Nanobody mutations at a YwqK family antitoxin: questions and predictions

The target is a toxin-antitoxin system YwqK family antitoxin from Gemmatimonadota bacterium.

Target sequence: MTRILSLIGVVLVVGCGGPEPRDMETLQDPEPRDMGTLRGVDGLYLNPEEGQPYSGPVFGENNGKRMTGYLRDGKWDGPFESYHENGQLRRRGTYKDGVEDGPVEEYYDNGQVYEKGTYKDGEPCGEWFEGRTVTYDPC

Starting nanobody, the first baseline (both chains numbered sequentially): QVQLQESGGGLVQPGGSLRLSCAASGSIRNSLAMGWYRQAPGKQRELVAAIYFAGKLKYADSVKGRFTISRDNAKNTVYLQMNSLKPEDTAVYYCTAILAIDLERYWGQGTQVTVSS

This is the structural model for those sequences.
Amino acid sequence: MTRILSLIGVVLVVGCGGPEPRDMETLQDPEPRDMGTLRGVDGLYLNPEEGQPYSGPVFGENNGKRMTGYLRDGKWDGPFESYHENGQLRRRGTYKDGVEDGPVEEYYDNGQVYEKGTYKDGEPCGEWFEGRTVTYDPC
Amino acid sequence: QVQLQESGGGLVQPGGSLRLSCAASGSIRNSLAMGWYRQAPGKQRELVAAIYFAGKLKYADSVKGRFTISRDNAKNTVYLQMNSLKPEDTAVYYCTAILAIDLERYWGQGTQVTVSS
């Protein structure tokens, strides 16, 4: 029997022993910081209590629209998601060093695709859907 | 209420200059990015220039060397200096910002720039 979490499904596996507990998840995800409590100074988002650039997960909400994301050394870096007022996913992607880098998906509030593609260093690259297929320079 | 207020548009002769300004007010604080798009009659809206909060700049190829985007970080205000204007620069210019709090893009009402002999 392999492995997998609090899992119920059967996965054929080769050669494993018994399961190990996986109790460490709660220690790996610090509580997200409210983005509105950070202070923006000179291109960095700072922890106002110590004046140091913030690193960690963040969340925000404005007019019923929510987001989650990550900062590293005061800049956007890591996965992000944002949501329509009705709670459905609006946009999902990744930032690196303050700009978009990696796959991105955006949806209308009814779940239909608005746009999908890839960024490299803040620029669109490769194949995109923007209501029609568009091709940019290779990533 | 989210408000982006453009100013500085108008009529100018080819070769002339204009400076657009856009101030974010109300609940718009600490943007992730600010910038400008434009839309000419019968055409799709296109990116002109953008500046990320962390300082990265972007320009459309058609305006590089002629337009300069800049930002006053303390005021959440972005500027577009447009030099060597050409008739093909005629469009409605829209200020845009992505707010850090919701990662949502917001738009101004637009300002007309007309380049005509």

All structures and binding effects here are calculated estimates, and only experiments could confirm them.

1. The first variant carries Y52→L + I101→F, in CDR2 and CDR3. How does binding change? Prediction: the effect is strongly negative, and the baseline stays. Y52 packs on the target's V99, while I101 packs on M35, G60 and N62 and pairs backbone to backbone with E61. The variant has no reliably modelled pose, so its contacts cannot explain the result, nor can the two mutations be separated.

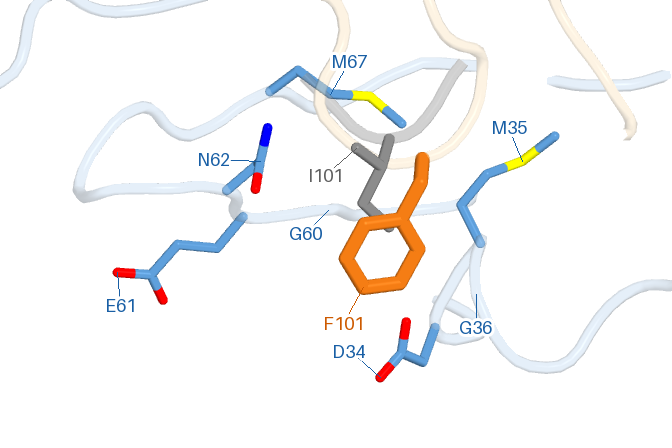
I101→F, with the variant laid onto the earlier design's pose, near target residues M35, E61 and N62 (old side chain gray, new one orange, target blue). Here and below, any dashes link polar atoms that lie close in one sampled model; only those that persist from model to model count as bonds in the text.

2. Two CDR3 positions change together: A100→S + E104→H. Do they help? Prediction: the pair is beneficial, and both mutations join the baseline. A100 packs on the target's M35 and Y45; S100 keeps Y45 and makes backbone H-bonds to Y45 and W76. E104 has salt bridges with K65 and R90, whereas H104 packs on R90 and H-bonds to it. The pose also shifts, bringing the binder's R29 against V41 and D42. Losing salt bridges makes the gain hard to explain, and neither mutation can take the credit alone.

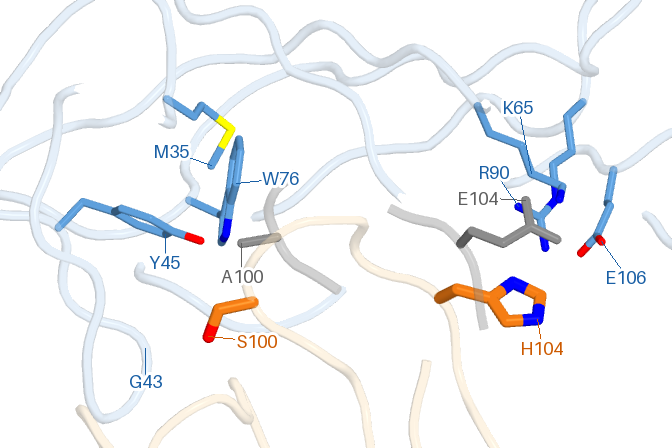
A100→S and E104→H beside target residues Y45, K65, W76 and R90.

3. L103, in CDR3, packs on the target's M67, W76, F80 and Y95. What does L103→I do? Prediction: it is strongly deleterious, and L103 stays. Isoleucine is as greasy as leucine and the same size, but differs in shape, which may matter here. No dependable pose emerges for the variant, so its contacts offer no explanation.

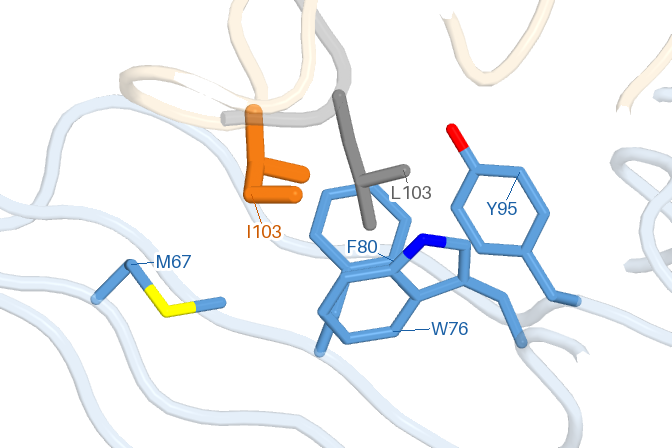
L103→I and the target residues M67, W76, F80 and Y95.

4. Does L103→I fare differently when combined with R29→T, in CDR1? Prediction: no, this variant too is expected to weaken binding greatly, and the baseline is unchanged. I103 keeps M67, W76 and F80 but loses Y95. R29 has a salt bridge with the target's D42, while T29 has only a slight contact there, probably because threonine carries no charge. L103→I is already harmful alone, so the share due to R29→T is unknown.

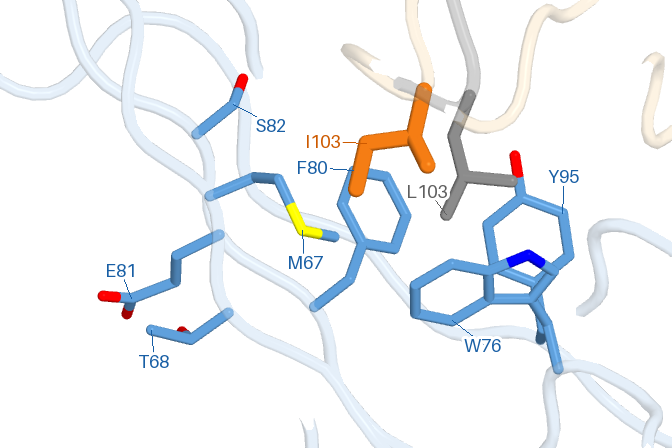
L103→I among target residues M67, W76, F80 and Y95.

5. L32, in CDR1, packs on the target's W76 and Y95. Can another hydrophobic residue, L32→M, replace it? Prediction: the mutation weakens binding, and the baseline keeps L32. M32 holds no lasting contact with the target, and R29 loses V41 and D42. New H-bonds from S31 and Y37 to the target's backbone do not compensate. Hydrophobicity alone seems insufficient at this position.

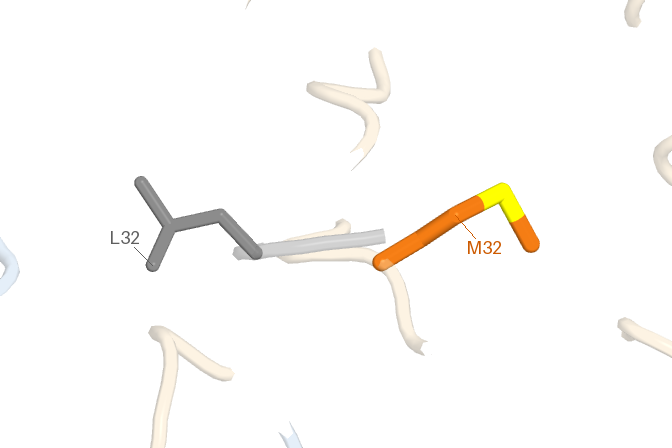
L32→M, with the old binder laid onto the new pose; no target residue is close enough to be drawn.

6. Y52, in CDR2, packs on the target's V99. Is a larger aromatic better, as in Y52→W? Prediction: the effect is negative, and large; Y52 is retained. W52 keeps V99 and adds G122, and D102 gains a salt bridge with the target's R90. Against this, R29 loses V41 and D42. Tryptophan's extra bulk may disturb the surroundings, though the local contacts alone do not show why.

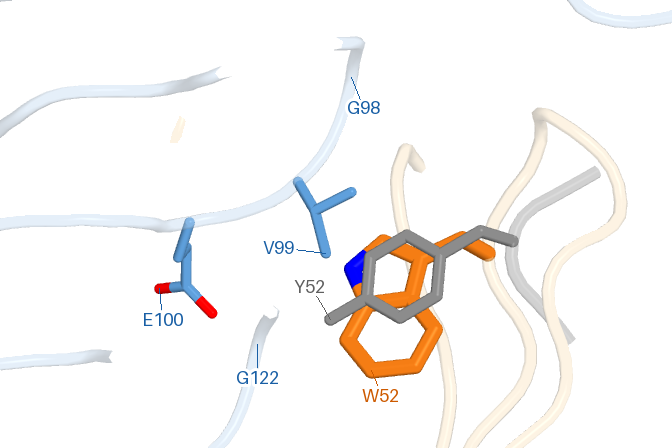
Y52→W near target residues V99, E100 and G122.

7. What does one added hydroxyl do in F53→Y, in CDR2? Prediction: it is highly deleterious, so F53 remains in the baseline. F53 packs on the target's D42; Y53 packs on G43 instead, and its hydroxyl gains no recorded H-bond. R29 again loses V41 and D42, despite a new salt bridge between D102 and R90. The likely problem is a polar group without a partner.

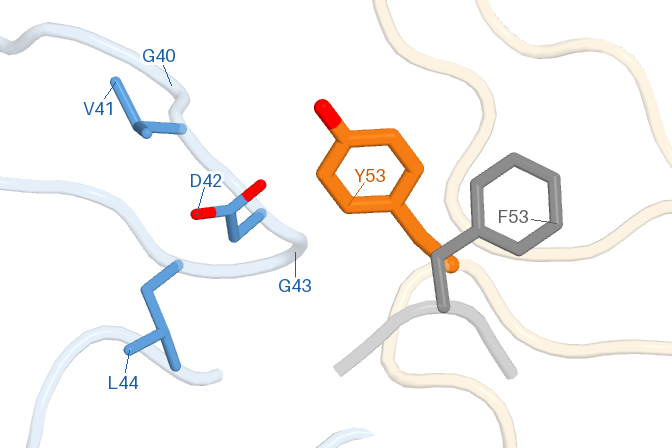
F53→Y beside target residues D42, G43 and L44.

8. R29 packs on the target's V41 and D42 and has a salt bridge with D42. Does R29→K, which preserves the charge, preserve binding? Prediction: it does not; binding is weakened substantially, and R29 stays. K29 finds no stable contact, and the binder's R71 loses its own salt bridge with D42. Positive charge alone therefore seems not to be enough.

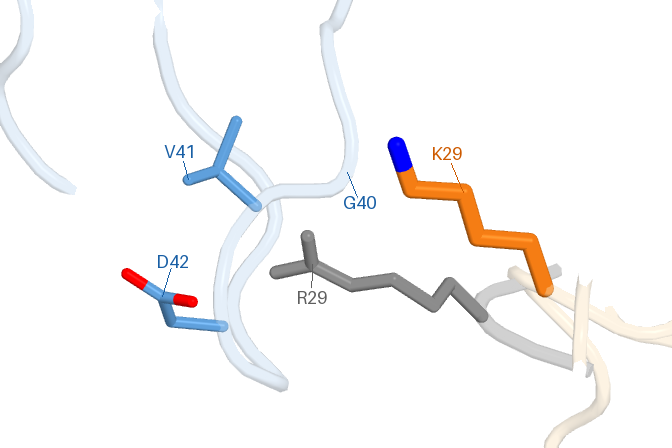
R29→K near target residues G40, V41 and D42.

9. Y52→L + I101→F returns, now on the improved baseline. Is the pair better tolerated? Prediction: it remains strongly deleterious and is not adopted. L52 has only a marginal contact with the target's V99, where Y52 packs firmly. F101 keeps N62 but loses M35 and the backbone H-bond to Y45. The smaller, non-aromatic L52 may contribute, but the pair still cannot be divided.

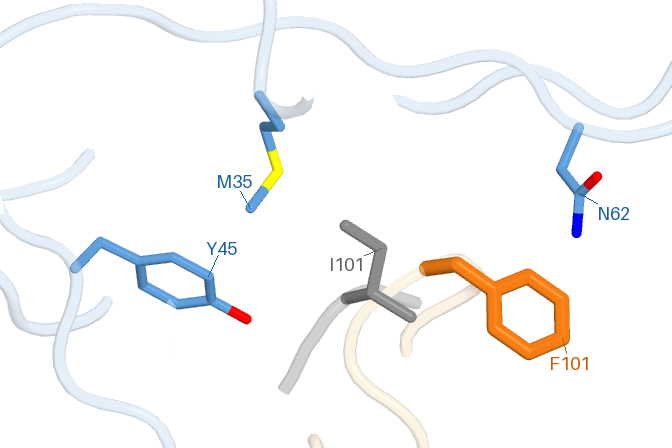
I101→F and the target residues M35, Y45 and N62.

10. In CDR3, what follows from S100→V + D102→E? Prediction: the variant binds less well, and the baseline stands. S100 has backbone H-bonds to the target's Y45 and W76; V100 only packs on W76. D102 has an H-bond to N62, while E102 packs on K65 and makes a backbone H-bond to S82. The pose shifts as well, so the loss cannot be assigned to either mutation.

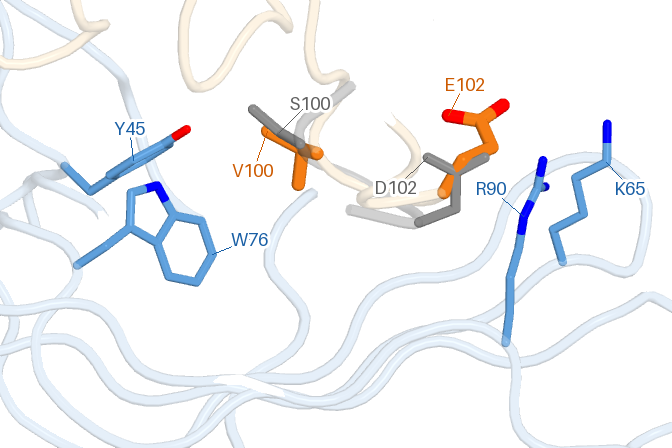
S100→V and D102→E near target residues Y45, K65, W76 and R90, with the old binder laid onto the new pose.

11. A54, in CDR2, packs on the target's G43 and K75 and pairs backbone to backbone with D42. Is the small polar swap A54→S neutral? Prediction: far from it, the mutation is very deleterious, and A54 is kept. Serine is only slightly larger but adds a hydroxyl, which may be unwelcome here. With no trustworthy pose for the variant, the cause stays open.

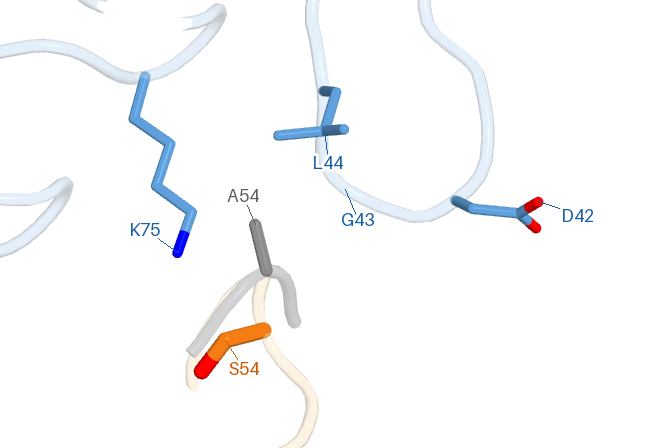
A54→S beside target residues D42, G43 and K75.

12. L103 returns, this time as L103→F. Does an aromatic ring suit the position? Prediction: yes, it strengthens binding, and F103 enters the baseline. F103 keeps M67, W76, F80 and Y95 of the target and adds a backbone H-bond to R91. The pose shifts: F53 gains G43, L44 and Y45, while R29 gives up V41 and D42. A broad aromatic side chain plausibly suits this largely aromatic patch.

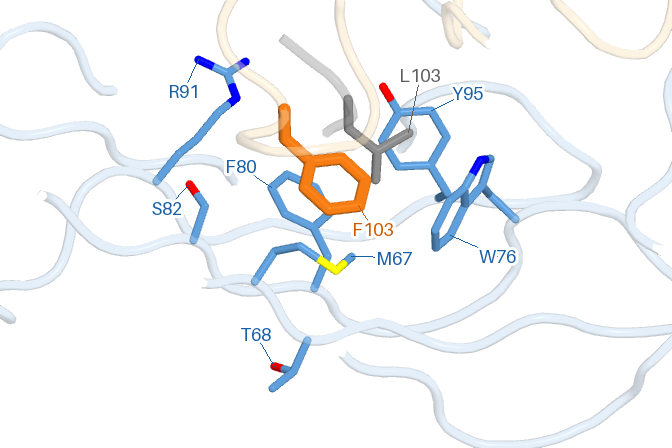
L103→F among target residues M67, W76, F80 and Y95.

13. What if position 52 has no side chain, through Y52→G? Prediction: the effect is negative, and Y52 remains. The packing on the target's V99 disappears, and the binder's K56 loses its salt bridge with D121. Removing the aromatic side chain probably costs binding directly.

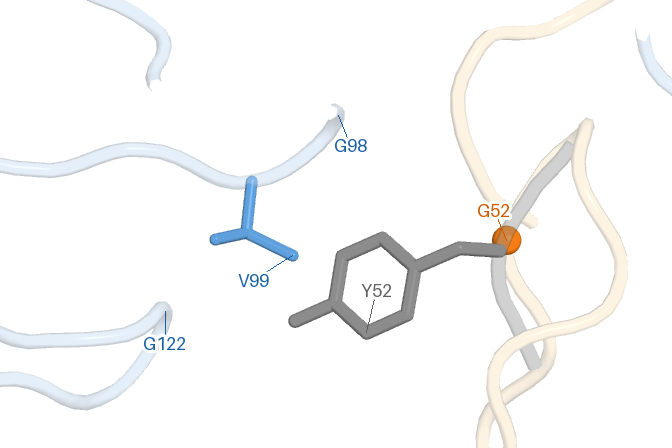
Y52→G near target residues V99 and G122.

14. L32 still packs on the target's W76 and Y95. Can a polar residue, L32→N, do better? Prediction: it is beneficial, and N32 joins the baseline. N32 gives up Y95 but keeps W76 and adds an H-bond to it. Nearby, Y52 gains Y95 and an H-bond to the backbone of G122, while K58 loses its salt bridge with E123. Asparagine's ability to pair with W76 probably helps.

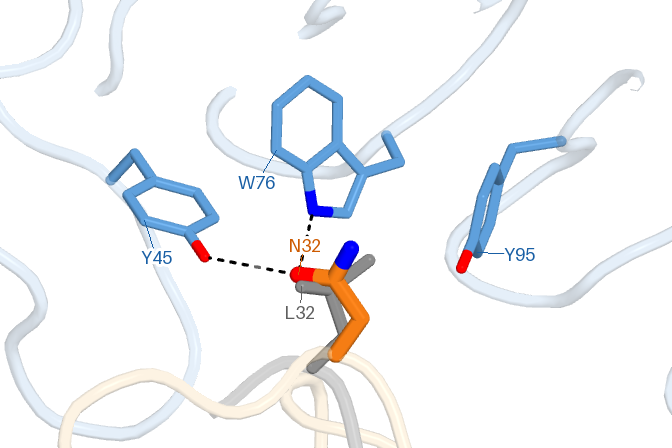
L32→N beside target residues W76 and Y95.

15. Does F53→Y work on this newer baseline? Prediction: it still weakens binding, and F53 stays. Y53 keeps the target's G43, L44 and Y45 but loses G40, and once more its hydroxyl gains no recorded partner. K58 regains a salt bridge with E123, but L47 loses P124 and Y52 loses Y95 and G122. The added polarity appears unhelpful.

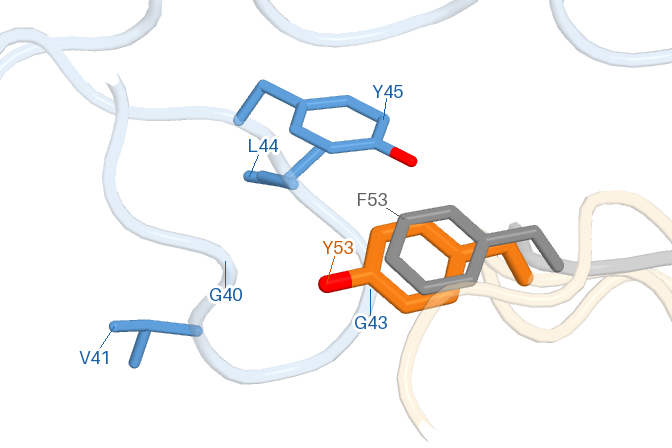
F53→Y near target residues G40, G43, L44 and Y45.

16. How does the charged pair-breaker Y52→R + D102→G perform? Prediction: it is severely deleterious, leaving the baseline as it was. R52 gains a salt bridge with the target's E123 but loses Y95, V99 and G122. G102 has no side chain to maintain D102's salt bridge with R90. The pose also shifts, and the damage cannot be apportioned.

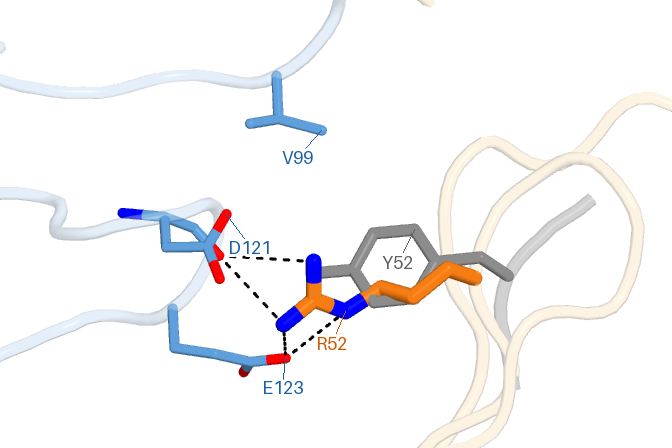
Y52→R near target residues V99, D121 and E123, with the old binder laid onto the new pose.

17. Can leucine replace the ring at position 53 in F53→L + Y59→D? Prediction: binding is weakened by a large margin, and neither mutation is kept. L53 retains the target's G43 and gains W76, but loses G40, L44 and Y45. Y59 has only a faint contact with E123, and D59 has none that lasts. Leucine's lack of an aromatic ring may matter, but Y59→D could also be responsible.

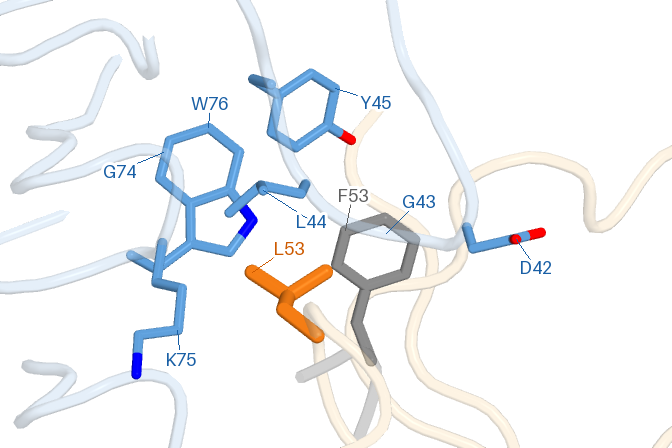
F53→L beside target residues G43, L44, Y45 and W76.

18. D102→E keeps the charge and lengthens the side chain. Is that tolerated? Prediction: the mutation is deleterious, and D102 stays. E102 retains the salt bridge with the target's R90 and the backbone H-bond to S82, and even adds a salt bridge with K65. Yet the pose shifts, and L47 loses P124 while Y52 loses Y95. The extra length may be the difficulty, since the charge is unchanged.

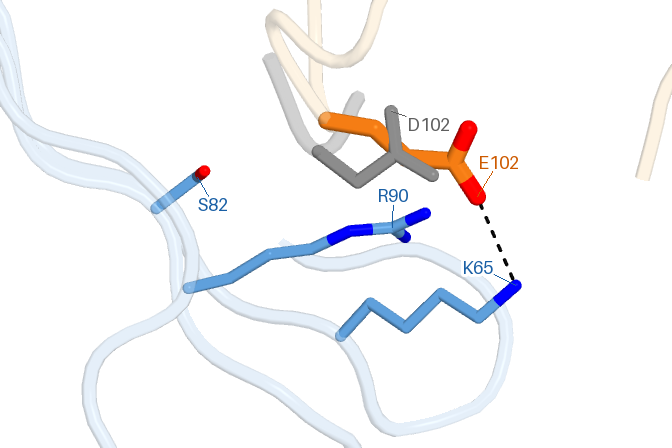
D102→E and the target residues K65, S82 and R90.

The best design overall is the baseline carrying A100→S, E104→H, L103→F and L32→N, predicted to bind far better than the starting nanobody.

Final nanobody: QVQLQESGGGLVQPGGSLRLSCAASGSIRNSNAMGWYRQAPGKQRELVAAIYFAGKLKYADSVKGRFTISRDNAKNTVYLQMNSLKPEDTAVYYCTAILSIDFHRYWGQGTQVTVSS

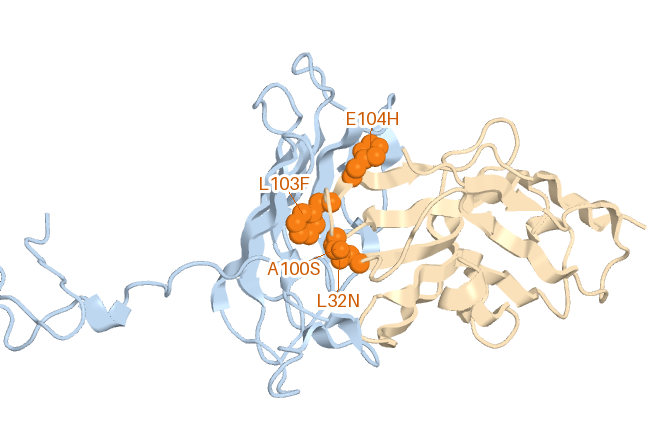
The whole final complex, with the target pale blue, the binder pale orange and the side chains that differ from the start shown as orange spheres.

What does this target want from a binder? The predictions favor a large aromatic at position 103, where phenylalanine meets the target's M67, W76, F80 and Y95; isoleucine is to be avoided. Position 32 favors a small polar residue that can H-bond to W76, as asparagine does, over leucine or methionine. At 52, tyrosine is favored: tryptophan and glycine each do worse alone, and leucine and arginine fail only in pairs. At 53, phenylalanine is favored over tyrosine, with leucine doubtful because it is tested only alongside Y59→D.

Position 102 favors a short acid facing R90; glutamate is worse, and glycine is tested only in a pair. Alanine is preferred to serine at 54. Arginine outperforms lysine at 29 on an earlier baseline, although its contacts with D42 are later lost without preventing improvement. S100 and H104 are favored together, their separate merits unknown. Around these, K56 and K58 offer positive charge to the target's acidic D97 and D121, and R45 and R105 do so to E130 and E115. These four are never varied, so keeping them is a cautious inference.